Client: The site on catechol O-methyltransferase from Niastella koreensis mixes exposed nonpolar side chains with acidic and basic ones. How does a minibinder cover the greasy parts while accommodating the charges?

The target sequence is: MNNQIFESVDHYISDLLGYEDDALLAATNSLAEAGMPAISVSPNQGKFLQLLAQLCQAKNILELGTLAGYSTIWMARALPKNGRLITLEYDPKHAAVAQKNIDRAGLTSQVQIRTGKAIDILPQLVEEGAGPFDMIFIDADKPPYTEYFQWALRLSRPGTLIVADNVIRDGKVLDENSTEPAVQGARRFNAMLGANTAVDATILQMVGVKEYDGMALAIVK

The starting binder is: YDPDLEAMSVDELFDLFEEVNILSYRLYEEGEGDPELAAEVDRTFDQFMETLAGLSKEATSRFFLER

In silico complex, binder last:
């Protein structure tokens, strides 16, 4: 019952604000068409990420976890024409789908997909001098989130916004005895974030069309 | 407060964090759901957090900022 009202209110907000165009809807539809999991951010969460990128006046964005490029499109649309978004995707099939969606959105010149393991690519980005990023969005496999966050710090500067999705996990993060690696990864991430003196951070709970979850927001000092 | 002991503890933190990173990556490569590997990551991370909790704010900052 409560999940239905959260979903209905999400739709109410989306109907009022009219966020999605054909390119965003095509990216959502490409998940089912390609047999991919339907785990993109919600339309309201995508708009939220775009507004965060606008607040940062972001010119250089890093995303860990592309999937079909839905959140990628939202954030990249906040970039100036000479801005850049680098997004990391492990699965070449997902990367190919995302590339088509990014091209359809008219963002080919601003978005670069790097295909491979994030743990291999992140050191390459440091070596290439790709940072500092103005905004970093972490939405990949959960067990290594603490390592991804430390790489994000190396790729940041004072004032960088780091956002990490899926850190509440339907409230399972309260279970100290969980054996689910994704829950354990979120728990480690949350604990380390609380001890991290290099950032000013919080976690926001989120409800809506997606399962109960939340995002961490951290500003680098 | 003993600054030499804190320096040794910050060195231990770097070692423990590296171990957590290696184990977490192995969990990713070998597939989520390996409960023994996940438990090993958690035990190592608990030791890391216990060591971190024993440090001054200055030593904690050194760990986070010196990578």
């Amino acid at each position: 019952m409560n999940n239905q009202i959260f979903e209905s209110v999400d739709h109410y907000i989306s109907d009022l604000l009219g966020y999605e165009d054909d390119a965003l809807l095509a990216a959502t539809n490409s998940l089912a068409e390609a047999g991919m999991p339907a785990i993109s951010v919600s339309p309201n969460q995508g708009k939220f990420l775009q507004l965060l990128a606008q607040l940062c006046q972001a010119k250089n964005i890093l995303e860990l976890g592309t999937l079909a490029g839905y959140s990628t499109i939202w954030m990249a649309r906040a970039l100036p024409k000479n801005g850049r978004l680098i997004t990391l995707e492990y699965d070449p099939k997902h990367a190919a789908v995302a590339q088509k969606n990014i091209d359809r959105a008219g963002l080919t010149s601003q978005v670069q997909i790097r295909t491979g393991k994030a743990i291999d690519i992140l050191p390459q980005l440091v070596e290439e001098g790709a940072g500092p990023f103005d905004m970093i969005f972490i939405d990949a496999d959960k067990p290594p989130y603490t390592e991804y966050f430390q790489w994000a710090l190396r790729l940041s500067r004072p004032g960088t916004l780091i956002v990490a999705d899926n850190v509440i996990r339907d409230g399972k993060v309260l279970d100290e005895n969980s054996t689910e690696p994704a829950v354990q990864g979120a728990r480690r991430f949350n604990a380390m974030l609380g001890a991290n003196t290099a950032v000013d951070a919080t976690i926001l709970q989120m409800v809506g069309v997606k399962e109960y979850d939340g995002m961490a927001l951290a500003i680098v000092k | 407060y003993d600054p030499d002991l804190e320096a040794m503890s910050v060195d231990e933190l770097f070692d423990l964090f590296e171990e957590v990173n290696i184990l977490s990556y192995r969990l990713y490569e070998e597939g989520e759901g390996d409960p023994e590997l996940a438990a090993e990551v958690d035990r190592t991370f608990d030791q890391f957090m216990e060591t971190l909790a024993g440090l001054s704010k200055e030593a904690t900052s050194r760990f986070f900022l010196e990578r």

Consultant: All structures and outcomes here come from computation, with nothing measured experimentally. Each round mutates the template, meaning the best binder so far, and is compared with it. Initially, binder Phe17, Phe45, Phe48 and Phe64 gather around target Met192, while the binder's fourth helix lies along the target loop bearing Thr197 and Ala198.

Client: What does N21S+S24V+L65V+R67E do?

Consultant: It gives a large predicted loss. In the binder's second helix, Asn21 rests against target Glu147, and Ser24 grazes target Pro143 and Arg188. Binder Leu65 and Arg67 meet target Ala198 and Arg154, respectively. The mutant cannot be placed reliably, so no single mutation can be blamed.

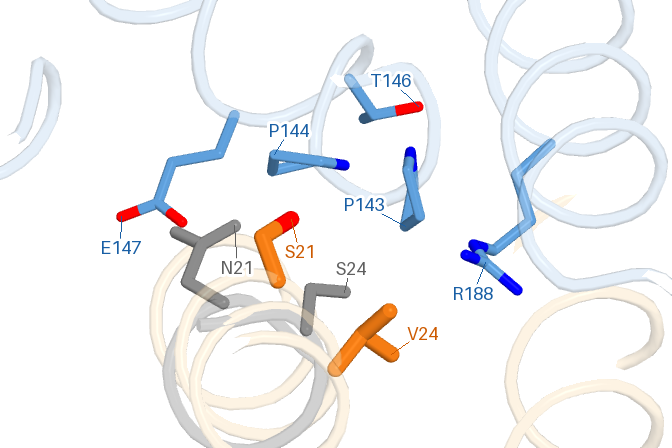
N21S+S24V is shown near target Pro143, Glu147 and Arg188, with old side chains gray, new ones orange and target residues blue. These views use one predicted model apiece and draw its polar contacts as dashes; the discussion ignores those that don't recur across predictions.

Client: How about S24A+E36D?

Consultant: That outperforms the template in silico and replaces it. Binder Ala24 brushes target Pro143 and Arg188 as serine did, and position 36, in the third helix, has no lasting contact either way. Alanine may stabilize the second helix, but the contacts don't explain the gain.

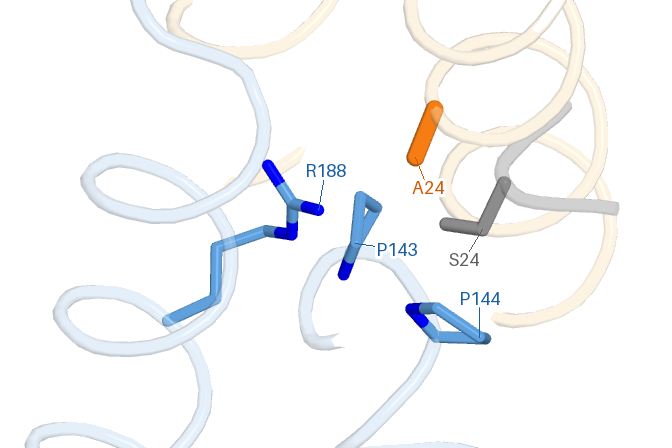
S24A is shown beside target Pro143, Pro144 and Arg188.

Client: And F17Y+E18F?

Consultant: The calculation strongly disfavors it. Binder Phe17 sits against target Thr146, Glu147, Gln150 and Met192, while its neighbor Glu18 has no stable partner. The mutations add a hydroxyl to the ring and exchange a charge for another ring. Without a credible model of the complex, the cause stays open.

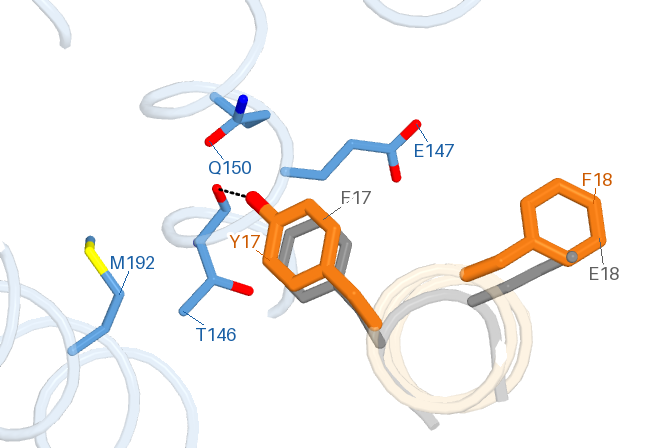
F17Y+E18F appears with target Thr146, Glu147, Gln150 and Met192.

Client: What happens with Y28E+T60I?

Consultant: Predicted affinity falls sharply, and no dependable binding arrangement emerges. Binder Tyr28 lies against target Asp141 and Pro143, and binder Thr60 against target Thr197. Replacing a ring with a carboxylate beside an aspartate could cost packing and add repulsion, although this round doesn't separate the mutations.

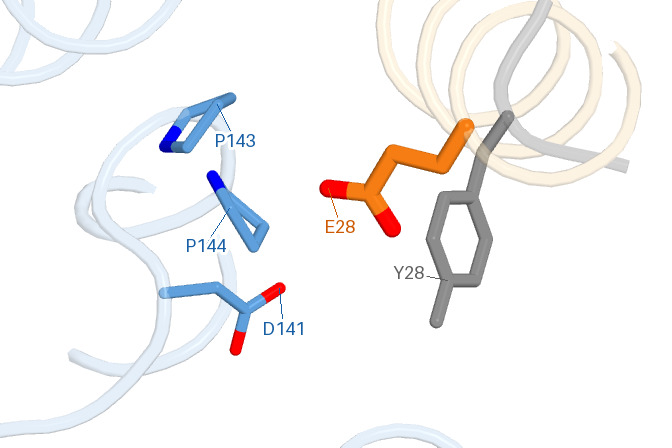
Y28E is shown near target Asp141, Pro143 and Pro144, with the old binder overlaid on the new pose.

Client: What about L55E+F63L?

Consultant: It underperforms badly in silico. Binder Leu55, in a loop, makes no sustained target contact, whereas Phe63, in the fourth helix, touches target Met192. The mutant's placement is uncertain. The new charge might disturb the binder's fold, or the smaller side chain might cover the methionine less well.

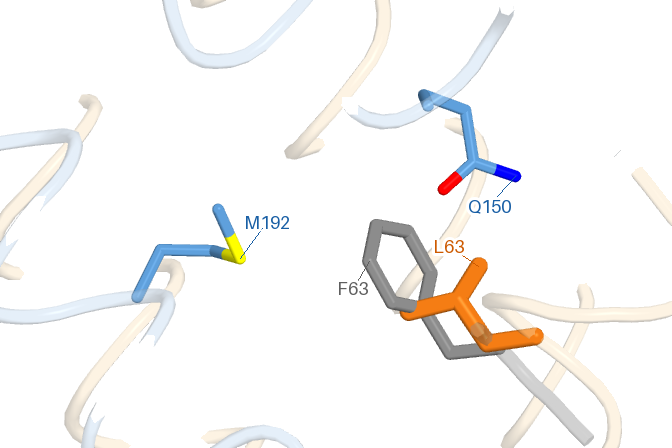
F63L appears beside target Gln150 and Met192.

Client: How does L16R+E18F+S61A fare?

Consultant: It brings a large predicted gain and becomes the template. Binder Phe18 reaches target Ile119, Glu147 and Trp151, which the glutamate never steadily engaged. Binder Ala61 trades serine's hydrogen bond to target Thr197 for a backbone one and nestles against that residue and Ala198. Binder position 16 stays off the interface.

The binder also shifts, its Phe14 taking over target Gln150 and Met192 as its Phe17 moves to target Arg188. Added nonpolar contact plausibly helps, but E18F was also in a losing pair, so its surroundings seem to matter.

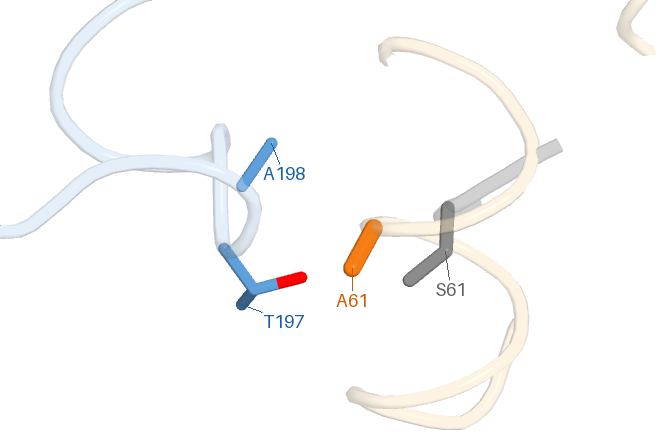
S61A is shown with target Thr197 and Ala198.

Client: What follows from F17R+F45E?

Consultant: A steep predicted loss, with no trustworthy pose. Binder Phe17 contacts target Thr146 and Arg188, and binder Phe45, in the third helix, contacts target Arg188 and Ala191. Rings can lie along an arginine and shield nonpolar surface, a job that charged replacements probably do poorly.

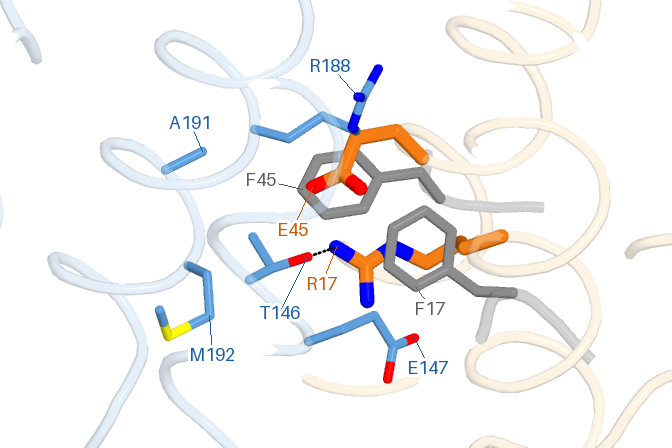
F17R+F45E appears among target Thr146, Arg188, Ala191 and Met192.

Client: And N21D+E29G+K57R+A61D?

Consultant: Predicted affinity is essentially unchanged, so the template stays. Binder Asn21 hydrogen-bonds to target Glu147, Arg188 and the Pro143 backbone; aspartate instead forms a salt bridge with Arg188 but sits near the negative Glu147. E29G removes a like charge near target Asp141, while K57R introduces one near target Lys221. Binder Asp61 hydrogen-bonds to target Thr197 but loses alanine's packing. These effects may cancel.

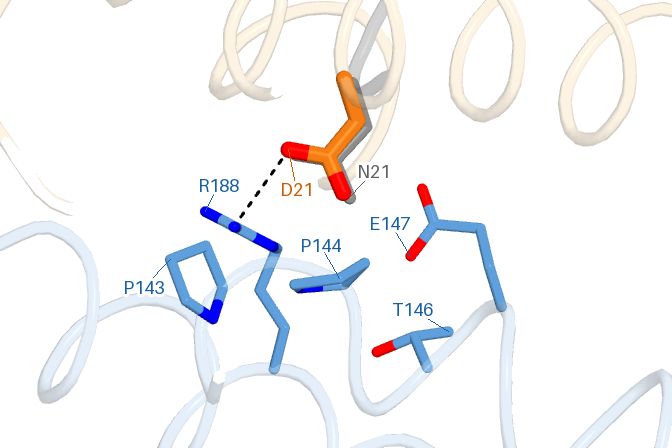
N21D is shown with target Pro143, Glu147 and Arg188.

Client: What does F18I+F45I+F64Q give?

Consultant: It is heavily disfavored by the calculation. Besides the rings at binder positions 18 and 45, it removes that of Phe64, which leans on target Met192 and Asn196. No reliable complex results. Lost aromatic surface is a reasonable suspect, though each position's share is unknown.

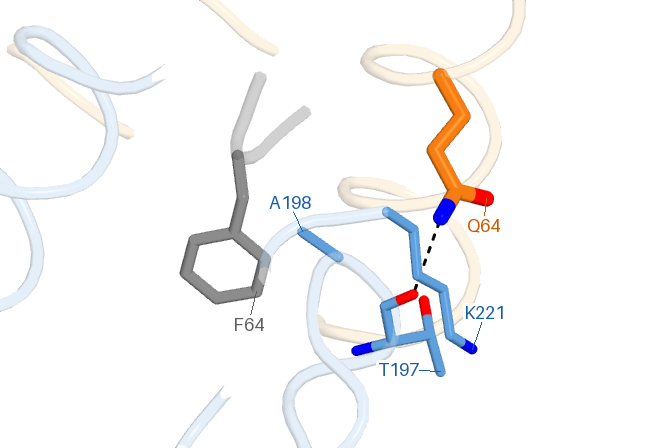
F64Q appears near target Thr197, Ala198 and Lys221, with the old binder superimposed on the new pose.

Client: How about R16L+E19A+D42N+K57E?

Consultant: Predicted affinity falls a long way. Binder positions 16 and 19 remain without steady partners. Binder Asp42 skims target Arg188, whereas Asn42 hydrogen-bonds to target Gln184. K57E gives up a backbone hydrogen bond and most contact with target Thr197. The binder shifts, and its Phe17 reclaims target Gln150 and Met192 from its Phe14. Undoing the earlier rearrangement may contribute to the loss.

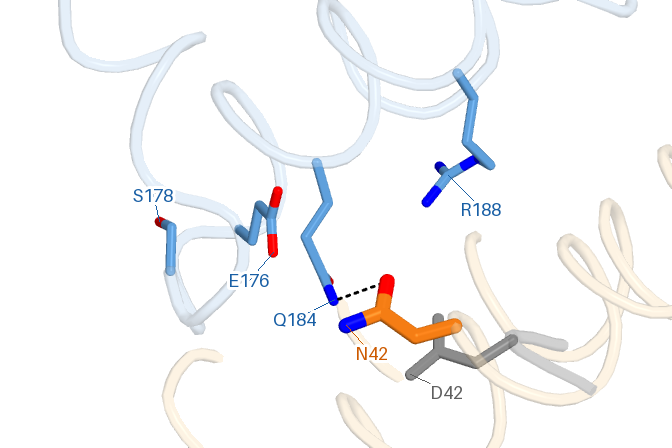
D42N is shown near target Gln184 and Arg188.

Client: What about F18L+Q47R+A61F+L65R?

Consultant: It roughly ties in silico and isn't kept. Binder Leu18 retains target Glu147 but loses Ile119 and Trp151, and binder position 47 stays out of contact. Binder Phe61 reaches target Ala198 and Lys221, while binder Arg65 adds target Val220 and a hydrogen bond to the target's Leu153 backbone. Gains along the fourth helix may offset the smaller side chain at 18.

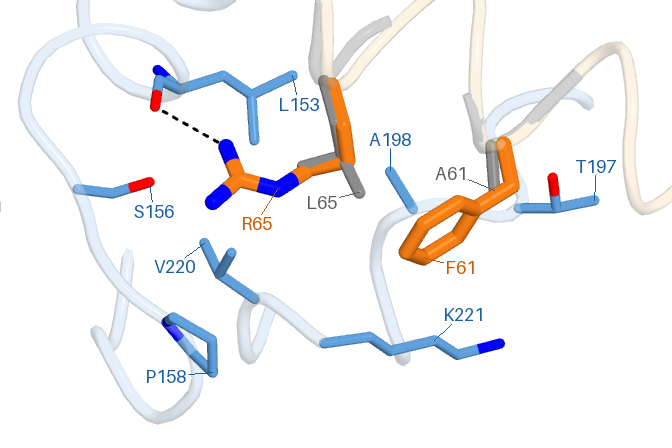
A61F+L65R appears with target Leu153, Ala198, Val220 and Lys221.

Client: And G33A+T60I?

Consultant: The calculation is about neutral, and the template stands. Binder loop position 33 has no persistent contact before or after. Binder Ile60 settles against target Thr197, which threonine only grazed, but the salt bridge from binder Arg26 to target Asp120 disappears. Since T60I is tolerated here, Y28E looks the likelier cause of their earlier joint loss, albeit on another template.

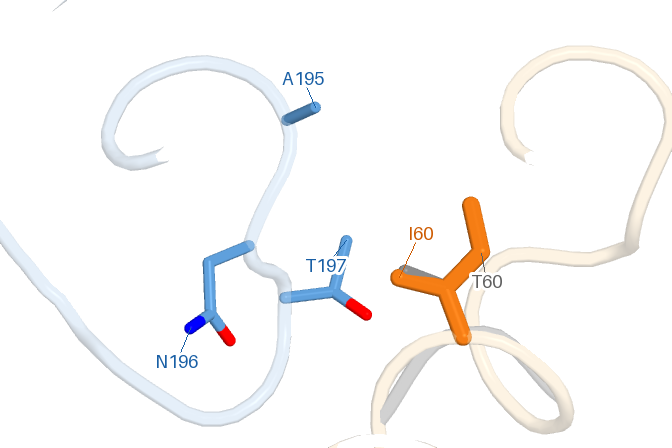
T60I is shown beside target Ala195, Asn196 and Thr197.

Client: What comes of D42N+A61D?

Consultant: It underperforms in silico. Binder Asn42 only brushes target Gln184 and Arg188, and binder Asp61 again hydrogen-bonds to target Thr197 while giving up packing there and on Ala198. Either that lost packing or the removal of a negative charge near the arginine could be responsible.

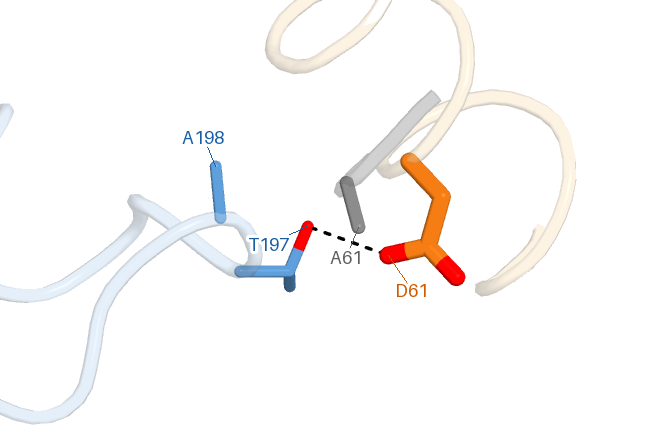
A61D appears next to target Thr197 and Ala198.

Client: How does F17Y+N21D+E29G+T60I do?

Consultant: Predicted affinity rises, making this the template. Binder Tyr17 keeps the ring's contacts with target Thr146 and Arg188 and adds a hydrogen bond to Thr146. Binder Asp21 again pairs with target Arg188 despite nearby Glu147, and binder Ile60 rests on target Thr197. Gly29 removes a binder charge near target Asp141, and neighboring Glu30 now hydrogen-bonds to the target's Lys142 backbone.

Each mutation appeared earlier in a neutral or losing round, so none earns sole credit. Tyrosine may suit position 17 better now that the ring has moved away from target Met192.

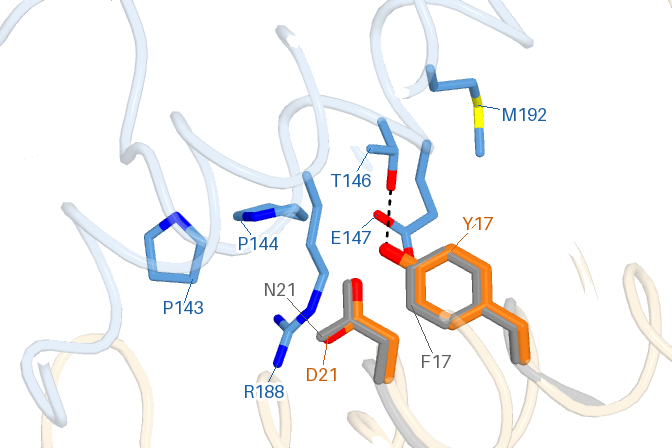
F17Y+N21D is shown with target Thr146, Glu147, Arg188 and Met192.

Client: Which design is best overall?

Consultant: That one, with a large predicted gain over the start. It carries L16R+F17Y+E18F+N21D+S24A+E29G+E36D+T60I+S61A, and its interface is modelled with confidence.

Its sequence is: YDPDLEAMSVDELFDRYFEVDILAYRLYGEGEGDPDLAAEVDRTFDQFMETLAGLSKEAIARFFLER

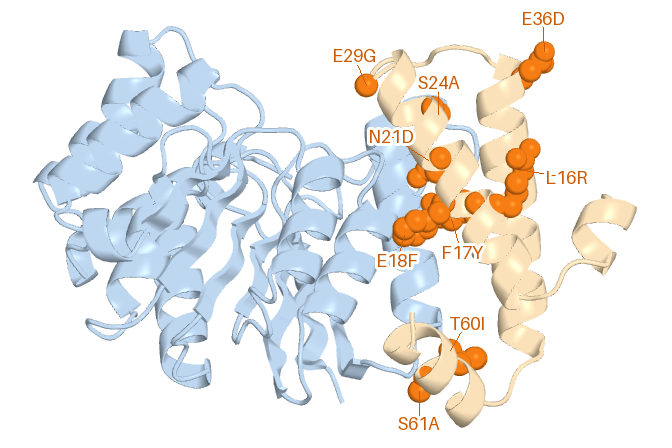
The whole final complex shows the target in pale blue and the binder in pale orange, with side chains that differ from the start as orange spheres.

Client: So what does this target want from a binder?

Consultant: The predictions favor a nonpolar, largely aromatic center, with binder Phe14, Phe45, Phe48, Met49 and Phe64 around target Met192. Alongside it, binder Phe18 covers target Glu147 and Gln150, and binder Tyr17 offers a ring to target Arg188 and a hydrogen bond to target Thr146. Binder Lys57, Ile60, Ala61 and Leu65 hold the target's Thr197 and Ala198 through packing and backbone hydrogen bonds, though larger residues at 61 and 65 are tolerated in one combination.

Around that center, they favor complementary charges: binder Asp21 and Asp42 at target Arg188, and binder Arg26 at target Asp120. They disfavor combinations that replace interface rings with charged or smaller polar side chains, put an acid at binder position 28, or neutralize binder Asp42. Because the mutations come in groups, each preference remains an inference that depends on the rest of the binder.